Nanobody design against DegU

The target is the transcriptional regulatory protein DegU from Firmicutes bacterium ADurb.BinA052.

Target sequence: MSRTRVIIADDRREVRSGLRAVLEEEQARFVIIEAADLRQLMSQLQHLCVDLVLLDWELGPISGRDILAMLKGVCPSTRVVALSARPEARSSALASGATAFVLKADCVEAVLTAVRSAMGSRGDDQWKEGMR

Starting nanobody, numbered sequentially along the chain: QVQLVESGGGLVQPGRSLRLSCAASGYTISDDNDAWYRQAPGKQRELVASIFDDGQTYYADSVKGRFTISRDNGKNTVYLQMNSLKPEDTAVYYCNVGFGLYWGQGTQVTVSS

Co-folded model of the target and the binder:
């Protein structure tokens, strides 16, 4: 059973630690990589595309729209959940190609729902153990 | 002190070519991401092309096949070759290094008959 590789990209250690804890509730379904800035994020993606990026929409220093464009150019199959403290960022993030959007103030379940939705968009919502 | 000096902009007819240059001082471009952005009047600035420290490139869909980003590490200069120019390419073009860290002043490109 292969695990989903996820990058958590946010400049604040407390946010990354909280998001890591949320993902770890999924019983080791994830291999979690952290990026504290845009340089770390893009360096990781240049080495190996991941399945999912949790992207702070205000990661900077360039706009979230341009970060997403560059990311999709390097890793077209990588899915992105955009996170922001600002509700008004939702329409821009989704229009830019984010698979889902989450307010940072939302509860743990909202984050998990967005992650599951982003990973399930291709097919079955549950990951099955091997068939007999 | 980091300086980015852009050149090569101008007024050209559709179908023609321009080559933009961005000479850097105080910063080594080969160690980092270099990019060209553009901003047309009334529009948001958009990423046009990028070249990474490993030489991998990215192009916006609107310019793929027409524009080529490159760099000369010996001259510490990044280039944008723009072929088959269209009126919609009209914009101020900005050189950027360091994933948004440093920006040039911009050079005007106008494509008009």
């Amino acid at each position: 059973m292969s695990r989903t590789r996820v990058i958590i990209a946010d400049d604040r250690r407390e946010v990354r630690s909280g998001l890591r804890a949320v993902l770890e509730e999924e019983q080791a379904r994830f291999v979690i990589i952290e990026a504290a800035d845009l340089r770390q994020l893009m360096s990781q993606l240049q080495h190996l595309c991941v399945d999912l990026v949790l992207l702070d929409w205000e990661l900077g220093p360039i706009s979230g729209r341009d970060i997403l464009a560059m990311l999709k150019g390097v890793c077209p199959s990588t899915r992105v959940v955009a996170l922001s403290a600002r509700p008004e960022a939702r329409s821009s993030a989704l229009a830019s190609g984010a698979t889902a959007f989450v307010l940072k103030a939302d509860c743990v379940e909202a984050v998990l729902t967005a992650v599951r939705s982003a990973m399930g968009s291709r097919g079955d919502d549950q990951w099955k153990e091997g068939m007999r | 002190q980091v300086q980015l000096v852009e050149s090569g902009g101008g007024l050209v007819q559709p179908g023609r070519s321009l080559r933009l240059s961005c000479a850097a001082s105080g910063y080594t471009i080969s160690d980092d991401n270099d990019a060209w952005y553009r901003q047309a009047p009334g529009k948001q600035r958009e990423l046009v092309a990028s070249i990474f420290d490993d030489g991998q490139t990215y192009y916006a869909d609107s310019v793929k096949g027409r524009f080529t980003i490159s760099r000369d590490n010996g001259k510490n200069t990044v280039y944008l070759q723009m072929n088959s120019l269209k009126p919609e390419d009209t914009a101020v073009y900005y050189c950027n290094v360091g994933f948004g860290l440093y920006w040039g002043q911009g050079t005007q490109v106008t494509v008009s008959s």

All structures and binding effects described here are computed, and none has been measured.

Round 1. What does the swap S50I, in the nanobody's CDR2, do to the starting design?

Result: The modelled interaction gets much weaker. S50 only grazes the target's M70, and with isoleucine there the nanobody has no reliable placement. A hydrophobic residue might seem a good partner for methionine, but the larger, branched side chain may not fit. The starting design remains the incumbent.

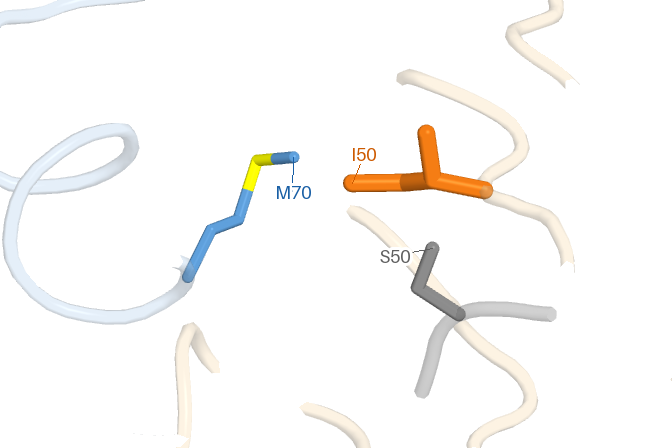
S50I beside the target's M70, with the old side chain in gray, the new one in orange and target residues in blue. Dashes in these pictures mark polar contacts in a single prediction; only those that persist from model to model count as bonds in the text.

Round 2. How does G100S, in CDR3, compare with the incumbent?

Result: It scores far below, and is dropped. G100 lies lightly against P61 and I62 in a target loop, while the serine variant yields no trustworthy complex. Even a small side chain may crowd this spot, or CDR3 may need a backbone shape that glycine adopts most easily.

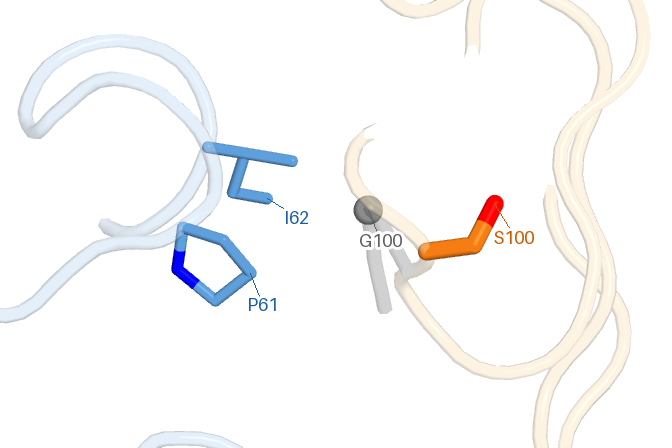
G100S laid onto the earlier design's pose, with the target's P61 and I62.

Round 3. What happens with F52R, in CDR2?

Result: The swap is predicted to impair binding severely. F52 rests against the target's M42, Q46, M70 and V74, a mostly hydrophobic patch. With arginine, no dependable pose emerges, probably because a flexible, charged side chain cannot replace the ring's broad nonpolar face.

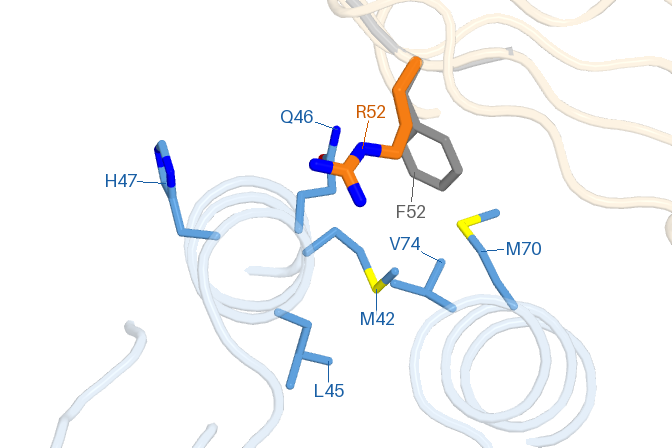
F52R laid onto the earlier design's pose, among the target's M42, L45, Q46, H47, M70 and V74.

Round 4. How does the calculation treat D53G, also in CDR2?

Result: It strongly disfavors the swap. D53 makes only marginal contact with the target's Q46, yet the glycine variant cannot be placed with confidence. So slight a contact does not explain the loss, though glycine might loosen the loop that presents the nanobody's F52 and D54.

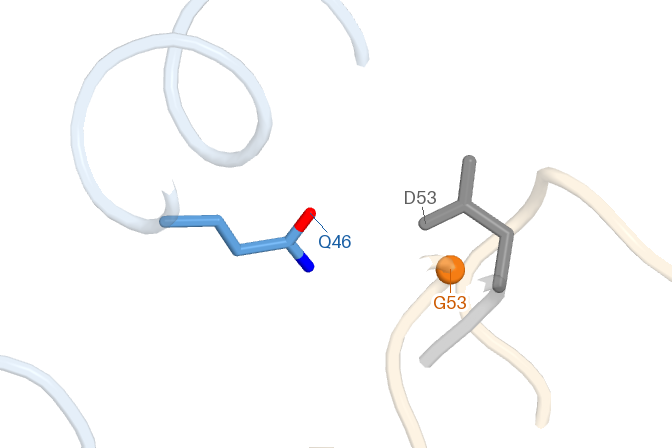
D53G near the target's Q46.

Round 5. What is the effect of G100P, in CDR3?

Result: This variant is predicted to bind far worse. Glycine's light touch on the target's P61 and I62 gives way to an uncertain pose. Proline adds bulk and restricts the backbone, so either explanation offered for serine could apply.

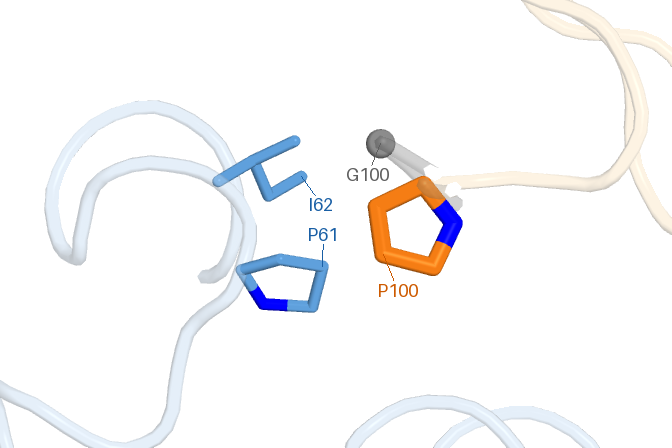
G100P laid onto the earlier design's pose, with the target's P61 and I62.

Round 6. How does an aromatic swap at that position, G100F, fare?

Result: It scores far below the incumbent. A ring could in principle cover the target's P61 and I62 more fully than glycine does, but no convincing complex appears. Polar, rigid and aromatic replacements all lose, suggesting that the absence of a side chain matters here.

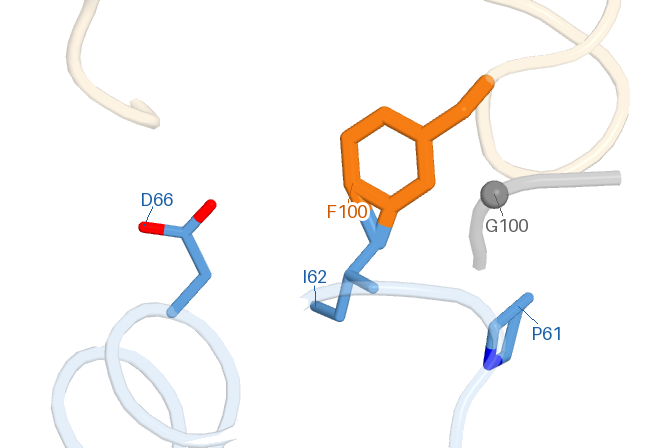
G100F with the target's P61, I62 and D66.

Round 7. What follows from L101E, in CDR3?

Result: The modelled interaction gets stronger. L101 has no consistent contact with the target, whereas E101 forms a salt bridge with its R39. That arginine already pairs with the nanobody's D32, and the added negative charge plausibly complements it further. The L101E design becomes the incumbent.

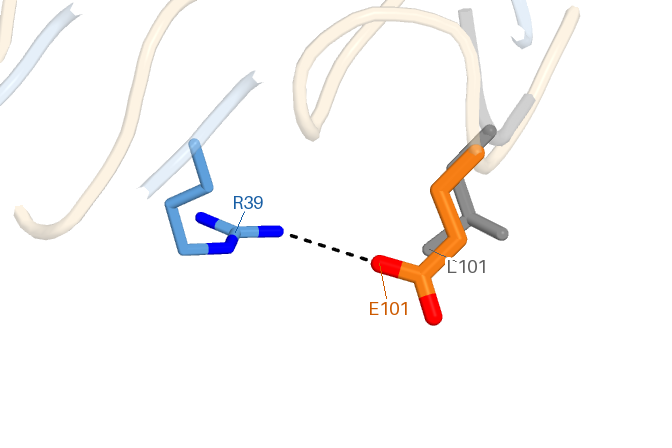
L101E and the target's R39.

Round 8. Where does F52V, in CDR2, stand against this incumbent?

Result: It is heavily disfavored by the calculation. The phenylalanine spans the target's M42, Q46, M70 and V74, and with valine the pose becomes unreliable. Valine is hydrophobic but short, so together with F52R this suggests that the patch needs both nonpolar character and reach.

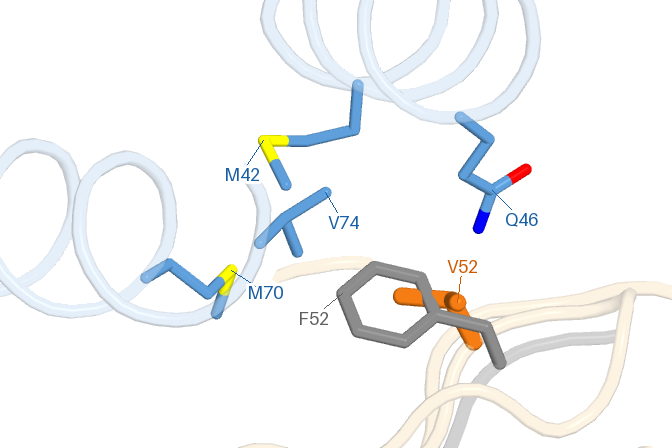
F52V among the target's M42, Q46, M70 and V74.

Round 9. What does reversing a CDR3 charge with E101K do?

Result: The swap is predicted to impair binding. The salt bridge to the target's R39 disappears, and lysine finds no lasting partner. Of leucine, glutamate and lysine, only the acidic residue engages the arginine, which supports charge pairing as the source of the earlier gain. E101 stays.

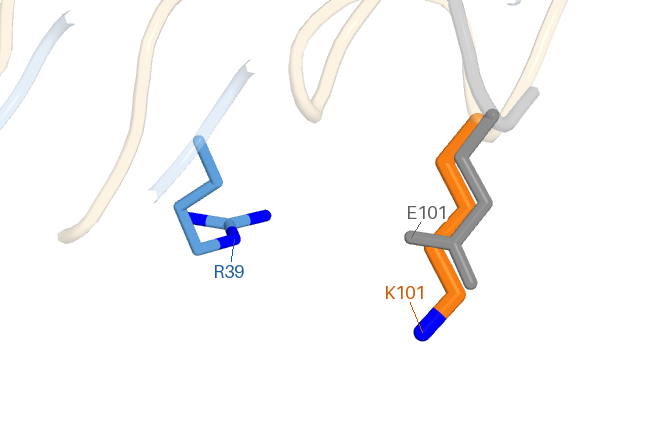
E101K and the target's R39.

Round 10. How does F99Y, in CDR3, compare?

Result: It scores above the incumbent and is carried forward alongside E101. Both rings lie against the target's L38, R39, M42 and M70, so the contacts do not explain the gain. Tyrosine preserves the aromatic packing, and its hydroxyl may suit the polar edge of the site, although no new hydrogen bond is evident.

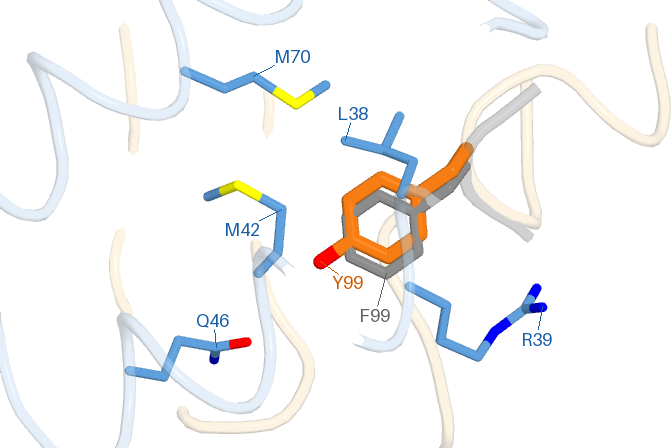
F99Y with the target's L38, R39, M42, Q46 and M70.

Round 11. What comes of Y58I, in CDR2?

Result: The new design is predicted to bind better. Y58 sits against the target's A69 and G73, while I58 keeps G73 and exchanges A69 for M70 and V74. The nanobody's Q56 also gains contact with V74. The compact, branched side chain seems to fit this hydrophobic stretch of helix more closely. The incumbent now carries E101, Y99 and I58.

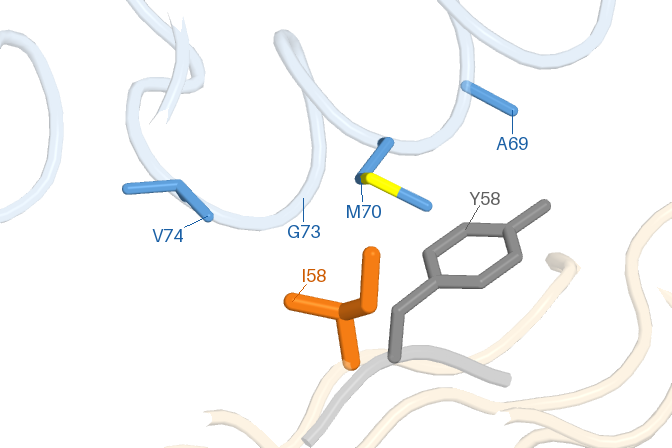
Y58I with the target's A69, M70, G73 and V74.

Round 12. What does N33A, in CDR1, change?

Result: The modelled interaction gets weaker, so asparagine is retained. N33 just brushes the target's M70, and alanine has no persistent contact. The asparagine may fill a little space or support neighbouring loops, but its faint contact leaves the reason uncertain.

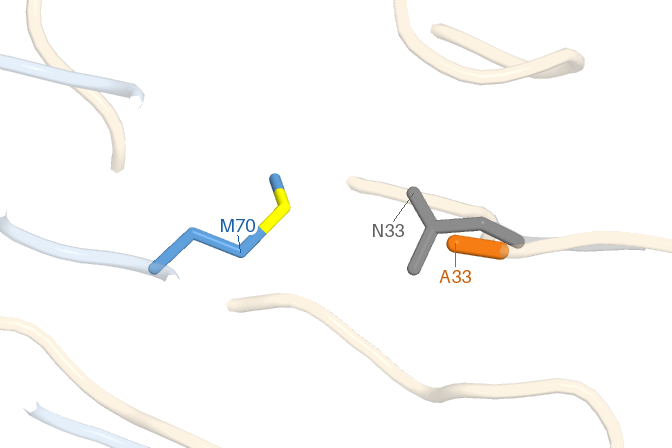
N33A near the target's M70.

Round 13. How does G100F fare in CDR3 when the design carries E101, Y99 and I58?

Result: It scores far below the incumbent. This time there is a pose to inspect: where glycine only skims the target's P61 and I62, F100 presses against both, as well as L38 and M70. Meanwhile the nanobody's Y99 loses its contact with M70. The added ring appears to compete with its neighbour, a reminder that more contact at one position can mean a poorer fit overall. G100 stays.

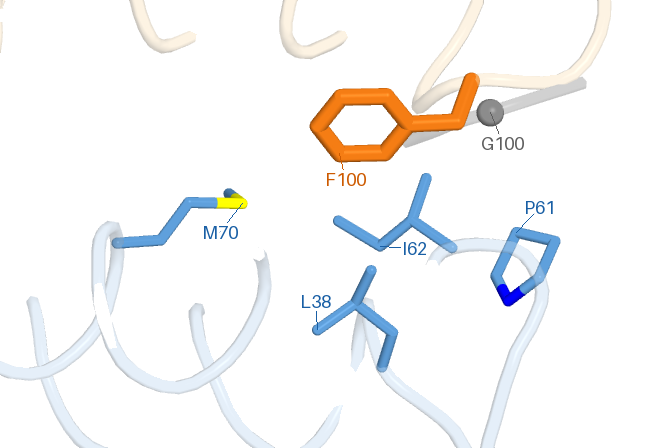
G100F with the target's L38, P61, I62 and M70.

Round 14. What is the effect of Y99W, in CDR3?

Result: The calculation disfavors it, and Y99 is kept. Tryptophan meets the target's L38, R39, M42 and M70 just as tyrosine does, but the nanobody's framework residue Y37 loses contact with the target's I62. The larger double ring may nudge the partners out of their best alignment.

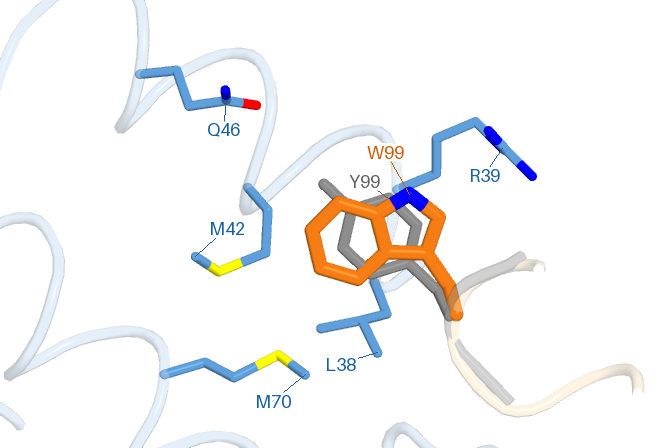
Y99W with the target's L38, R39, M42, Q46 and M70.

Round 15. Where does I58N, in CDR2, leave the design?

Result: It is predicted to bind worse than the incumbent. Asparagine hydrogen-bonds to the backbone of the target's M70 and still touches G73, but gives up isoleucine's packing against M70 and V74. The nanobody's Q56 loses V74 too. The new hydrogen bond apparently does not repay the lost nonpolar contact, and I58 stays.

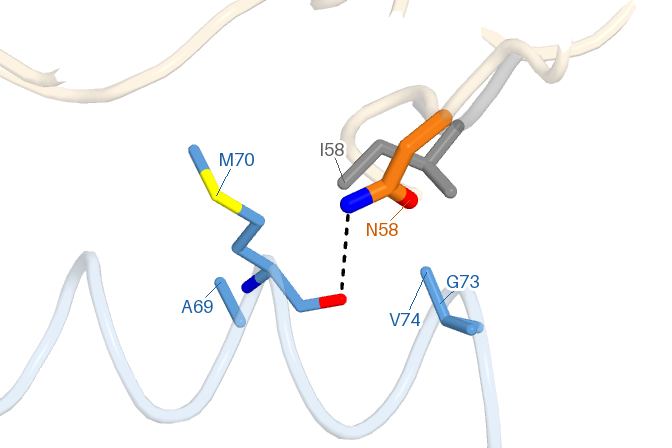
I58N with the target's A69, M70, G73 and V74.

Round 16. What happens with G98Y, in CDR3?

Result: The modelled interaction weakens sharply, and the swap is discarded. G98 is only just in touch with the target's R39, and the tyrosine variant has no well-defined pose. A bulky ring may crowd that arginine or distort the loop next to the nanobody's Y99.

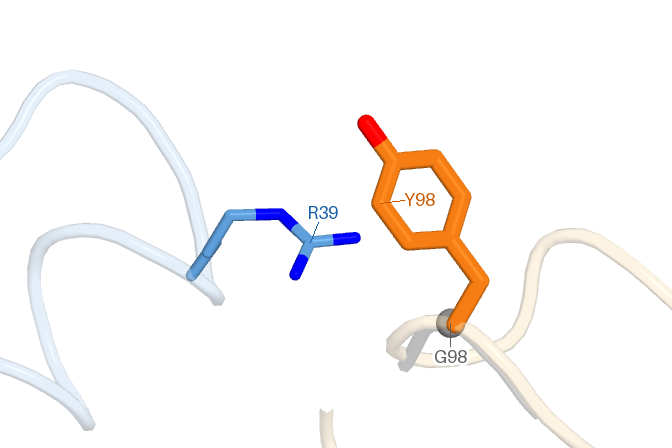
G98Y laid onto the earlier design's pose, with the target's R39.

Round 17. How does S50E, in CDR2, compare with the incumbent?

Result: It is strongly disfavored by the calculation and is not kept. Serine's slight contact with the target's M70 is replaced by a complex that cannot be modelled reliably. Burying a charge beside methionine would be costly, but hydrophobic isoleucine also loses here, so limited room is the simpler inference.

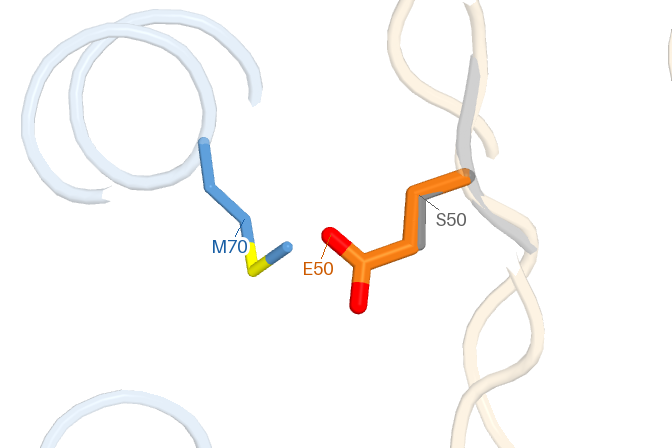
S50E laid onto the earlier design's pose, with the target's M70.

The best design overall comes from round 11 and combines Y58I, F99Y and L101E. It scores far above the starting nanobody, and its interface is predicted with confidence.

Final sequence: QVQLVESGGGLVQPGRSLRLSCAASGYTISDDNDAWYRQAPGKQRELVASIFDDGQTIYADSVKGRFTISRDNGKNTVYLQMNSLKPEDTAVYYCNVGYGEYWGQGTQVTVSS

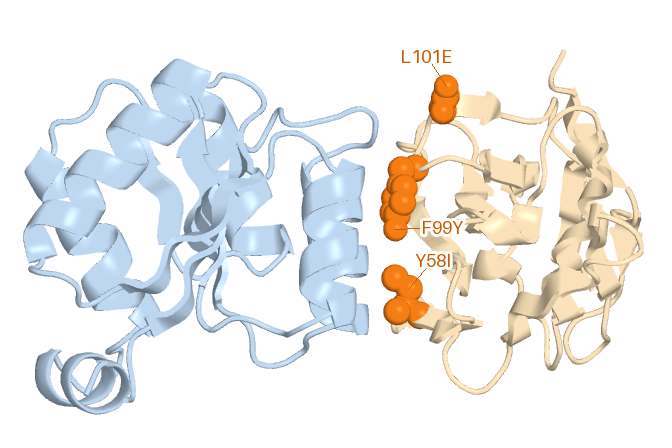
The whole final complex, with the target in pale blue, the nanobody in pale orange and the side chains that differ from the start as orange spheres.

Against this target, the predictions favor well-fitted hydrophobic cover of the helical surface around its M42, M70 and V74. On the nanobody, that means phenylalanine at 52, tyrosine ahead of phenylalanine or tryptophan at 99, and isoleucine ahead of tyrosine or asparagine at 58, with Q56 also reaching the target's V74.

Acidic side chains suit the polar edges. The nanobody's D32 forms a salt bridge with the target's R39, and its D53 and D54 hydrogen-bond to Q46. Glutamate is favored at 101, although its salt bridge to R39 is not among the steady contacts of the final model. The framework contributes as well, through positions that no swap tests: Y37 and W103 rest on the target's I62, Y37 and L47 on D66, and L47 on M70, while R45 and L47 make backbone hydrogen bonds with the target's R65 and D66, respectively.

The predictions argue against enlarging the nanobody's S50, G98 or G100, trimming N33 or D53, putting a short or charged side chain at 52, and placing a positive charge at 101. They favor keeping the small residues small, so that the main packing side chains around them can sit closely on the target.